# Mutating a minibinder against a bacterial glycosyl transferase

The starting design is a 65-residue minibinder that pairs two of its β-strands with strands of the target, a bacterial glycosyl transferase 2 family protein.

Target sequence: MNQPFFSIVIPTYNRPDRLKNCLQSISNLDYPRDRFEVIIIDDGSSMSLEPIVTPFHQQIEITFITQANAGPASARNTGAAKARGKFIVFTDDDCQPKPNWLNSLETQFTRTPKSLLGGKTLNRSERIICIQPPVNY

Starting design: MKLKIFFSDKDGKQIVRLKAGDFTVTVIMPADAKLFVDEVDDEDNLNLLIQTKDGVEPLRIPLKQ

Computed backbone of the complex, before any changes:
């Protein structure tokens, strides 16, 4: 596969059943197999996750990386360094996407973008943007 | 223009630095938010989608001043 259109980055830690369900949903995507890759980062689970991932290698291009536990941000950074896709998707092992998920993502990038959601310009080459949660529940 | 992405966690939030050349965009978002990153476009905009439980927010961030 040259450059895929999507790279899906999935950190995982001690959740083999969640990871399995996530990968089953990804294997059912309607999106062409040669246009996406999956990058799974095992952030030091106490059990081997390779038996969960191995059956999916024939259906999906998967890069599986194990690292010493360092937290989800570290795992995402590991995945970002491996990603070759035009679009990079940072999700979690509890993701169970519907079959049209990647098709819908492509479409949503053509929507009218919102203005900055609060932010601070530190200098001419730096921006800070805060994505605020709802003010109430 | 090559895009470099770096995550860190602070105070229960995700901090994401996106570097394109000399420009840095820092996005602070909830820990459970999902980030989708496009390449920098031909007009030097950084295009993101951020998914929270409330929906998907597209962002277009111009890099040039």
């Amino acid at each position: 596969m040259n450059q895929p259109f999507f790279s899906i980055v999935i950190p995982t830690y001690n959740r083999p059943d969640r990871l399995k369900n996530c990968l089953q949903s990804i294997s059912n995507l309607d999106y062409p197999r040669d246009r996406f890759e999956v990058i799974i980062i095992d952030d030091g689970s106490s059990m081997s996750l390779e038996p969960i991932v191995t059956p999916f290698h024939q259906q999906i291009e998967i890069t599986f990386i194990t690292q010493a536990n360092a937290g989800p941000a570290s795992a995402r950074n590991t995945g970002a360094a491996k990603a070759r896709g035009k679009f990079i998707v940072f999700t979690d092992d509890d993701c169970q996407p519907k079959p049209n998920w990647l098709n819908s993502l492509e479409t949503q990038f053509t929507r009218t973008p919102k203005s900055l959601l609060g932010g601070k310009t530190l200098n001419r080459s730096e921006r800070i943007i805060c994505i605020q949660p709802p003010v109430n529940y | 223009m090559k895009l470099k992405i770096f995550f860190s966690d602070k105070d229960g939030k995700q901090i994401v630095r996106l570097k394109a050349g000399d420009f840095t965009v820092t996005v602070i978002m909830p820990a459970d938010a999902k980030l989708f990153v496009d390449e920098v476009d031909d007009e030097d905009n950084l295009n993101l989608l951020i998914q929270t439980k409330d929906g998907v927010e597209p962002l277009r961030i111009p890099l040039k001043q």

Binder strand 3 forms backbone hydrogen bonds with the target from Ser125 to Ile131, and strand 4 does so from Lys86 to Phe90. From strand 1, binder Phe7 rests against target Ala73, Arg76 and Phe90, while strand 6 lies by target Pro113, Leu117 and Ile129.

All structures and binding outcomes here are predictions, with no affinity measurements behind them. Each step mutates the template, meaning the best design so far, and is compared with it.

## Step 1: F36K

Binder Phe36, in strand 4, sits against target Val89, Leu105 and Phe109. With lysine there, predicted binding is about the same, and the template stays. Lys36 finds no steady partner and the pose shifts: binder Ile5 and Phe7 lose contacts, while Lys10 and Asp11 hydrogen-bond to target Gln108 and binder Ile28 reaches target Phe109. The rearrangement may offset the lost hydrophobic contact.

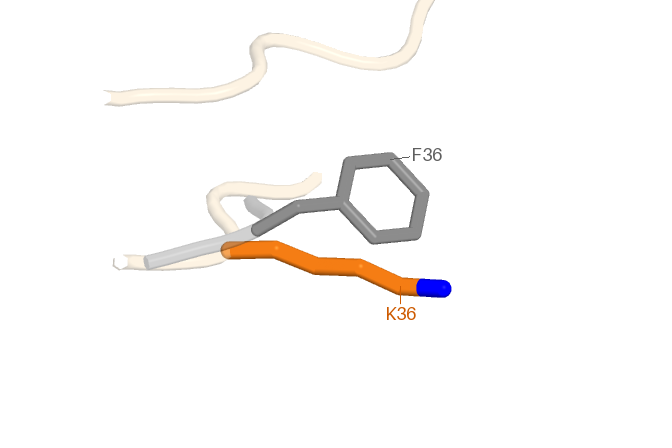
F36K, with the old binder laid onto the new pose and no target residue near enough to draw; close-ups show the old side chain gray, the new one orange and target residues blue. Throughout, dashed lines are the polar contacts of just the one model drawn; some don't hold up in repeat predictions, and the text doesn't count them.

## Step 2: F23E/F36M

Binder Phe23, in strand 3, touches target Ser125, and Phe36 covers the hydrophobic patch just described. The double mutant is a better predicted binder and becomes the template. Glu23 forms a salt bridge with target Arg127, and Met36 keeps the contacts with Val89, Leu105 and Phe109. Binder Glu39 gains a salt bridge to target Lys86, although Thr24 loses its backbone pairing and Val37 leaves target Phe90. Charge pairing may help, but neither mutation can be credited alone.

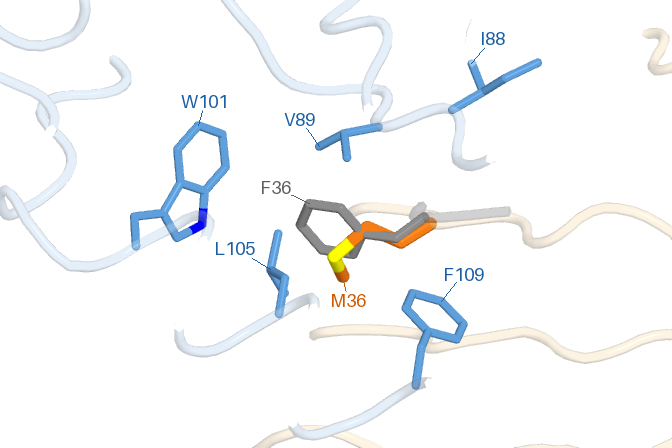
F36M with target Ile88, Val89, Trp101, Leu105 and Phe109.

## Step 3: E57M

Binder Glu57, in strand 6, only grazes target Ile131. Methionine brings a predicted loss and is dropped. Met57 settles against target Leu116 and Ile131, and binder Arg17 gains a salt bridge with target Glu126, so the contacts do not explain the result.

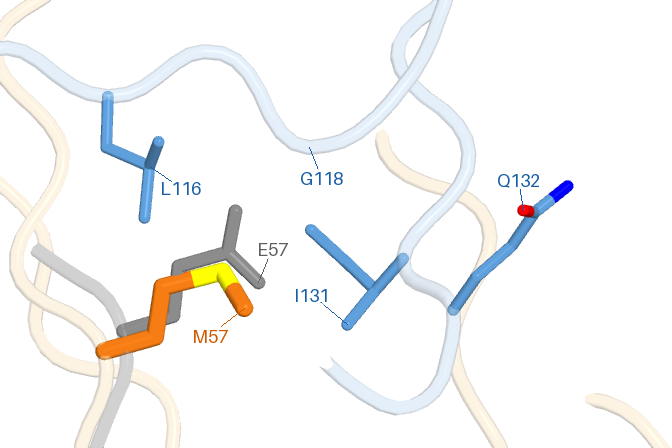
E57M with target Leu116, Gly118, Ile131 and Gln132.

## Step 4: V37N

Binder Val37, in strand 4, pairs through its backbone with target Ile88. The asparagine variant is far less likely to bind, by the model, and is discarded. It cannot be placed on the target with confidence. Valine is β-branched and favors strands, whereas polar asparagine suits them poorly, so the mutation probably weakens a segment needed for pairing.

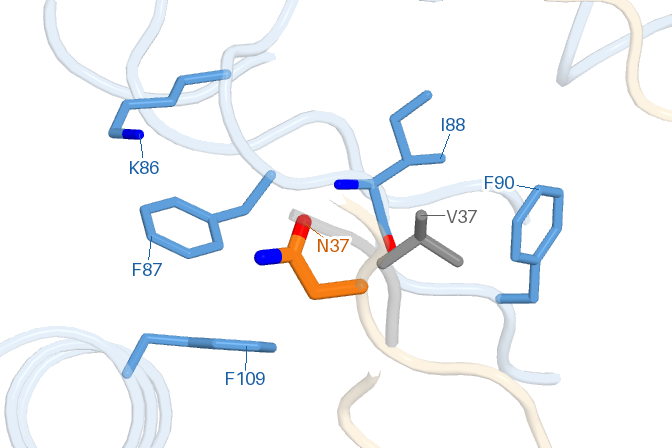
V37N laid onto the earlier design's pose, with target Lys86, Phe87, Ile88, Phe90 and Phe109.

## Step 5: R60V

In the template, binder Arg60 of strand 6 lies against target Ser115. The predicted effect of valine is negative, so arginine is retained. Val60 contacts target Lys114 instead. A long, polar side chain may suit this polar stretch better than a short hydrophobic one.

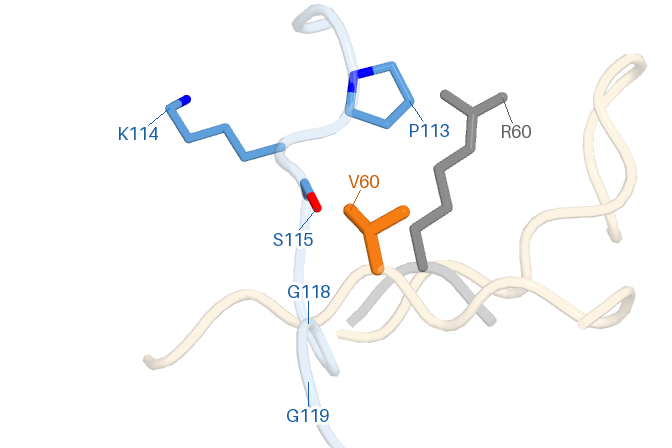
R60V with target Pro113, Lys114, Ser115, Gly118 and Gly119.

## Step 6: F6N

Binder Phe6, in strand 1, leans on Asn77 in a target helix. The variant is predicted to bind better and is carried forward. Asn6 makes only slight contact with Asn77, so no new interaction accounts for the gain. An aromatic ring may simply be a poor neighbor for this polar amide.

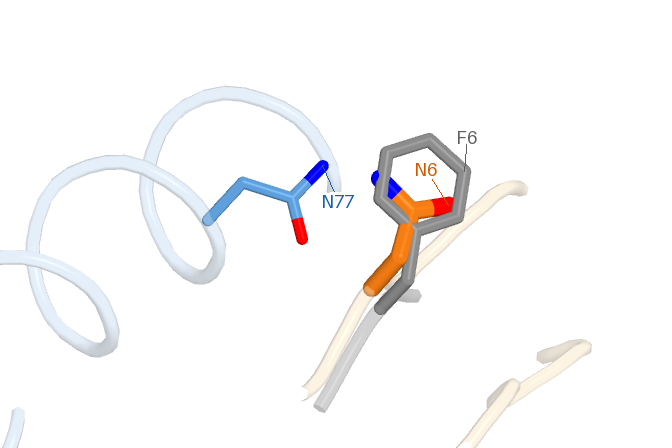
F6N with target Asn77.

## Step 7: D38A

Binder Asp38, in strand 4, forms a salt bridge with target Lys86 and touches Phe87 and Phe109. Alanine yields a predicted gain, and this design becomes the template.

Ala38 now pairs through its backbone with target Ile88, and binder Met36 replaces Leu35 as the partner of target Phe90, indicating that the strand has slipped by one residue. Met36 leaves target Val89, while binder Val37 meets Phe87 and Val89. Removing a carboxylate from between aromatic rings plausibly allows a register that better matches this hydrophobic surface.

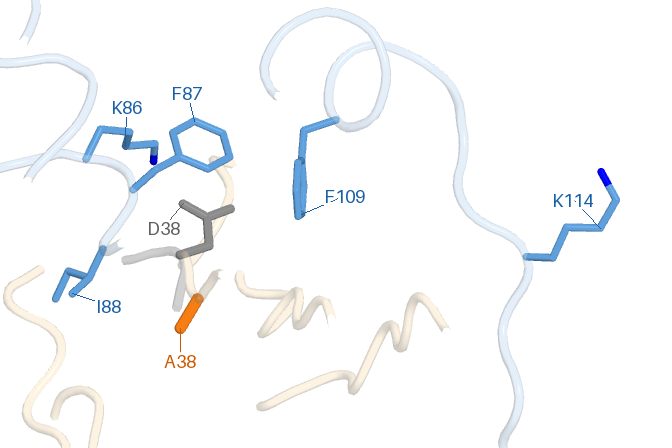
D38A with target Lys86, Phe87, Ile88, Phe109 and Lys114.

## Step 8: T24I

Binder Thr24, in strand 3, brushes target Glu126 and Arg127. Isoleucine leaves predicted binding essentially unchanged and is not adopted. Ile24 rests on Glu126 and pairs with the backbone of Arg127, but these charged neighbors probably offer a hydrophobic side chain little reward.

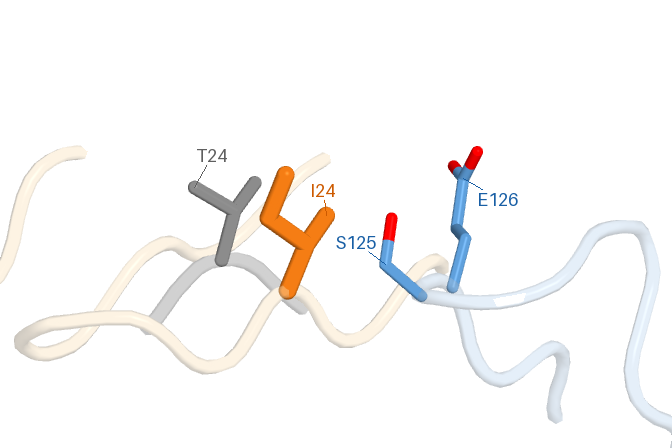
T24I with target Ser125 and Glu126.

## Step 9: P58L

Binder Pro58, in strand 6, makes only glancing contact with target Pro113 and Lys114. By the model, the leucine variant is more likely to bind, and it takes over as the template. Leu58 fits against target Phe109 and Pro113. Its longer side chain probably buries more nonpolar surface, and replacing proline also restores a backbone NH, which may help the strand.

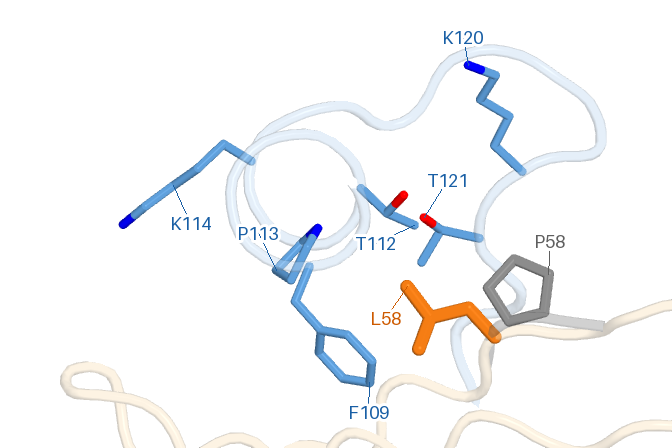
P58L with target Phe109, Thr112, Pro113 and Lys114.

## Step 10: E39R/L59F

Binder Glu39, in strand 4, forms a salt bridge with target Lys86 and touches Phe87 and Phe109; binder Leu59, in strand 6, scarcely reaches target Ile131. The predicted effect is neutral, and the template stands.

Arg39 keeps only the Phe87 contact, while Phe59 lies on target Leu116 and Ile131. Binder Gln14 gains a hydrogen bond to target Arg76, and Met36 displaces Leu35 against target Phe90. The binder also loses the contact of Met29 with target Ile131 and the salt bridge of Lys34 with target Asp92. Gains and losses may roughly cancel.

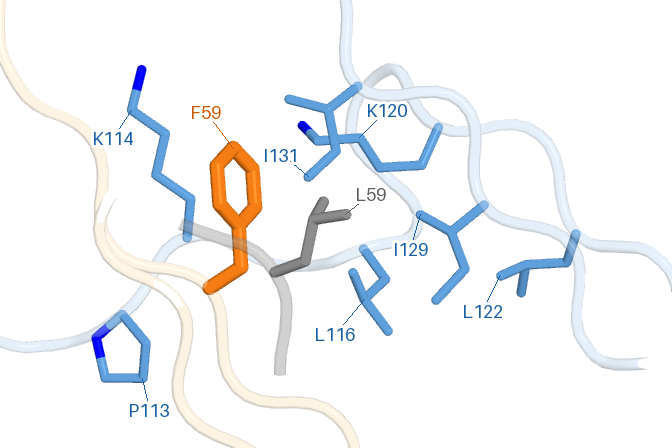
L59F with target Pro113, Lys114, Leu116, Ile129 and Ile131.

## Step 11: T24I/E39R

Binder Thr24 now just grazes target Arg127, and Glu39 holds its salt bridge with target Lys86. The double mutant is neither a better nor a poorer predicted binder and is set aside. Ile24 pairs with the backbone of target Ser125 and Arg127 and touches Glu126. Arg39 retains only target Phe87, and binder Val40 loses its backbone hydrogen bond to Lys86. Either the changes offset each other or both matter little.

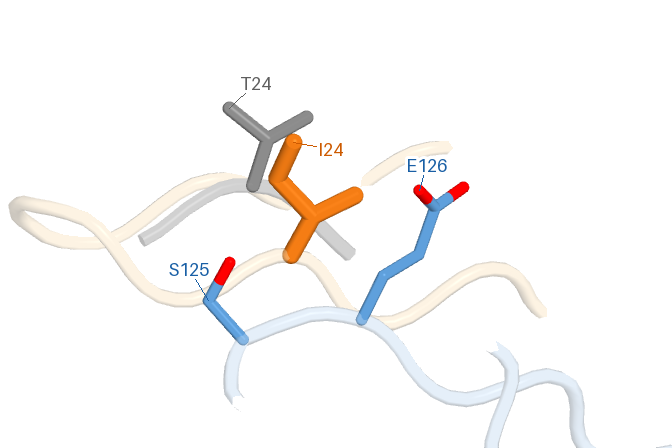
T24I, in the double mutant, with target Ser125 and Glu126.

## Step 12: T24I

Binder Thr24, in faint contact with target Arg127, is here mutated alone. There is no predicted gain or loss, so threonine stays. Ile24 makes the same contacts as in step 11, which suggests that extending the strand pairing at this end adds little.

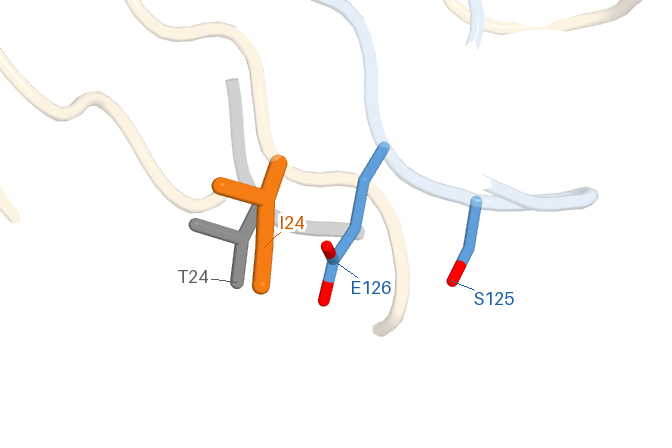
T24I alone, with target Ser125 and Glu126.

## Step 13: L59F

Binder Leu59 sits at the fringe of target Ile131. With phenylalanine, the design is predicted to bind about as well, and the template is kept. The ring reaches target Lys114, Leu116 and Ile131, but binder Met29, Lys34 and Leu35 lose the same contacts as in step 10, and Met36 again meets target Phe90. The added bulk appears to redistribute contacts without net benefit.

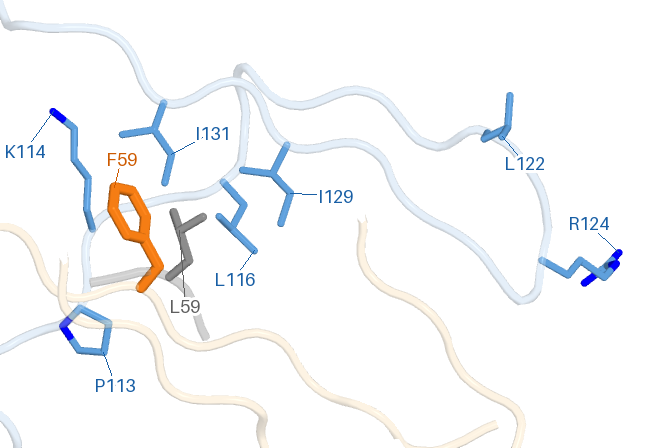
L59F alone, with target Lys114, Leu116, Ile129 and Ile131.

## Step 14: E39R

This step isolates the charge reversal at binder Glu39, which contacts target Lys86, Phe87 and Phe109. Predicted binding holds level, and glutamate is retained. Arg39 touches only Phe87, and the hydrogen bond from binder Val40 to Lys86 disappears. The salt bridge thus seems dispensable, perhaps because water competes for both charges.

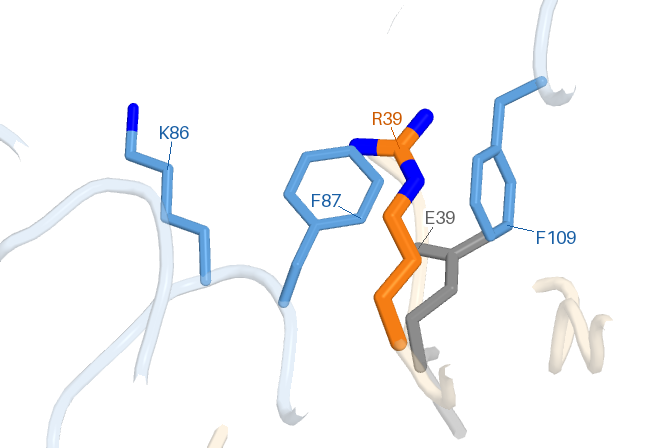
E39R with target Lys86, Phe87 and Phe109.

## Step 15: D54Q

Binder Asp54, in a loop, rests against target Pro134. Glutamine makes no appreciable predicted difference and is not kept. Gln54 preserves the contact, and binder Lys2 gains a hydrogen bond to the backbone of target Ala83. Proline offers no charge to pair with, which may explain why acid and amide serve equally.

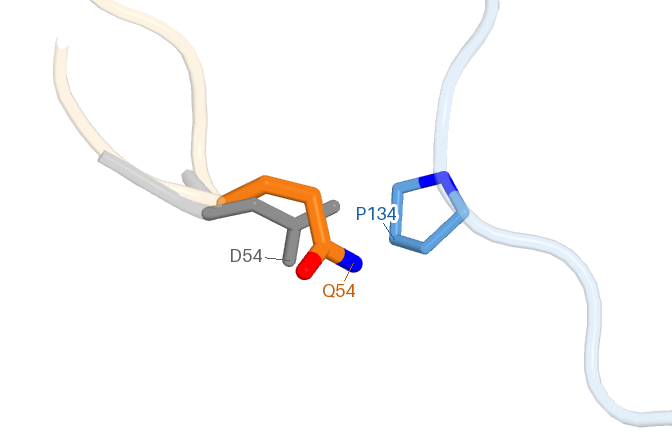
D54Q with target Pro134.

## Step 16: P62Q

Binder Pro62, in strand 6, hydrogen-bonds through its backbone to target Arg127. The glutamine variant is about as likely to bind, by the model, and the template is unchanged. Gln62 makes the same bond, presumably because the backbone carbonyl is available with either side chain.

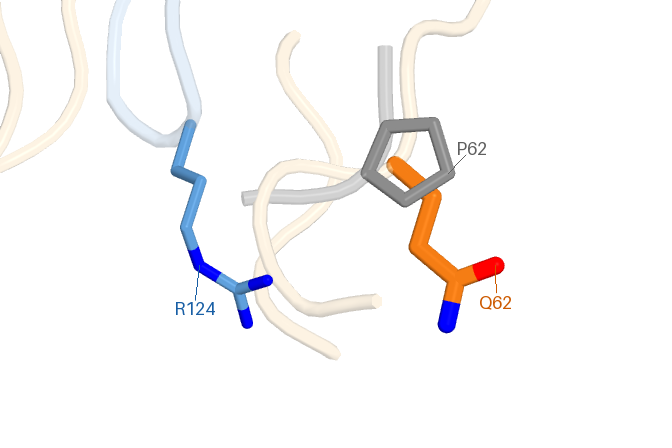
P62Q with target Arg124.

## Step 17: M36K

Since step 7, binder Met36 has paired through its backbone with target Phe90. Lysine has a neutral predicted effect, so methionine remains. Lys36 keeps the pairing, and binder Leu63 gains a backbone hydrogen bond to target Arg127. In this register the side chain no longer covers the hydrophobic patch, which probably makes a charge easy to accommodate.

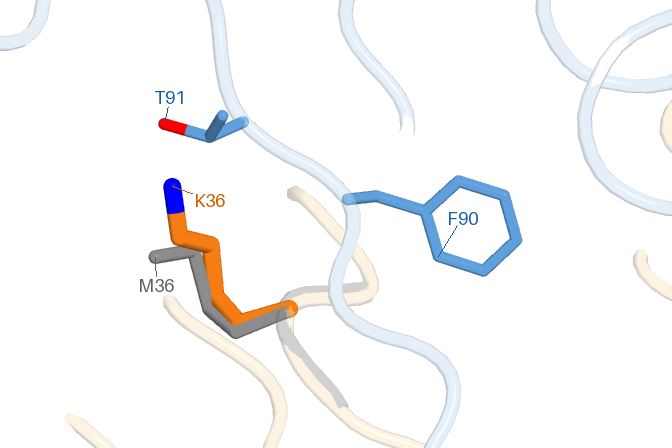
M36K with target Phe90 and Thr91.

## Step 18: L59H

Binder Leu59, only marginally in contact with target Ile131, becomes histidine. Predicted binding is comparable, and the mutation is left out. His59 lies against target Lys114 and Ile131, while binder Lys2 hydrogen-bonds to the backbone of target Ala83. Since leucine, phenylalanine and histidine fare alike, this position seems permissive.

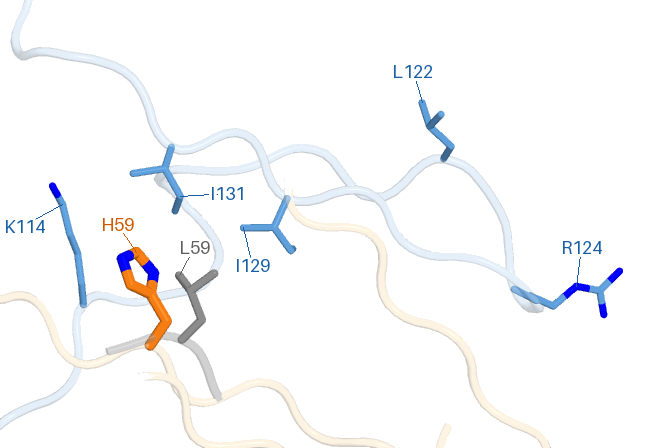
L59H with target Lys114, Leu122, Arg124, Ile129 and Ile131.

## Step 19: R17K/E39R

Binder Arg17, in strand 2, has no lasting target contact, whereas Glu39 meets target Lys86, Phe87 and Phe109. Together the mutations bring no predicted change, and neither is adopted. Lys17 also stays clear of the target, and Arg39 reproduces the changes of step 14, as might be expected when its companion is a conservative swap away from the interface.

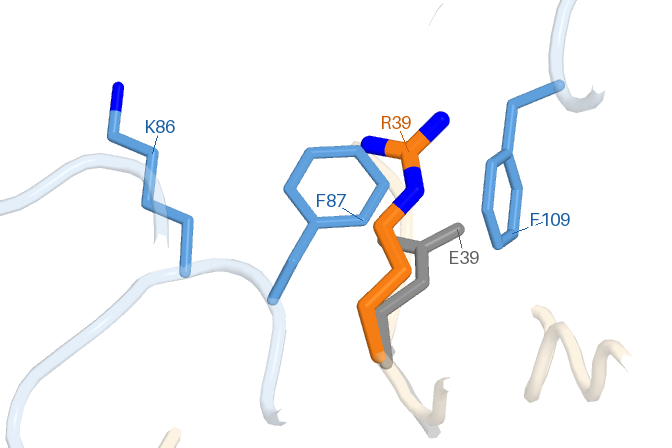
E39R, in the double mutant, with target Lys86, Phe87 and Phe109.

## The final design

The best design is the template from step 9, carrying F6N/F23E/F36M/D38A/P58L. It is a far better predicted binder than the starting design, and its interface is modelled with confidence.

Final design: MKLKINFSDKDGKQIVRLKAGDETVTVIMPADAKLMVAEVDDEDNLNLLIQTKDGVELLRIPLKQ

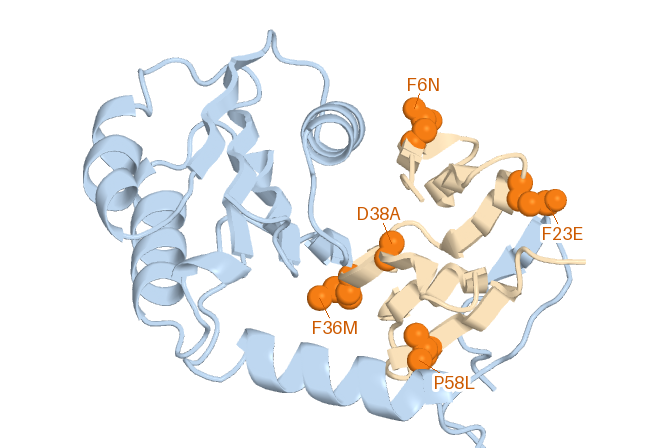
The whole final complex, with the target pale blue, the binder pale orange and side chains that differ from the start as orange spheres.

## What the target wants from a binder

The predictions favor a binder that pairs with both target strands. Binder Thr26 and Ile28 bond to the backbone of target Arg127, Ile129 and Ile131, while binder Met36 and Ala38 bond to target Phe90 and Ile88. The latter strand does best with a hydrophobic, strand-forming valine at position 37 and a small, uncharged residue at 38.

Nonpolar side chains support this pairing. Binder Val37 covers target Phe87, Val89, Leu105 and Phe109, and leucine at position 58 extends the cover to Pro113. Binder Ile5, Phe7 and Leu35 gather around target Phe90, although these positions were not varied.

Near polar target residues, the model prefers asparagine to phenylalanine at binder position 6 and arginine to valine at 60. Glutamate at 23 complements target Arg127, though its benefit was never isolated. Binder positions 24, 36, 39, 54, 59 and 62 tolerate the alternatives tried.

The predictions argue most strongly against asparagine at binder position 37, and also against aspartate at 38, proline at 58 and methionine at 57. They favor hydrophobic contact around target Phe109, whereas extra bulk toward Leu116 and Ile131 brings no predicted gain.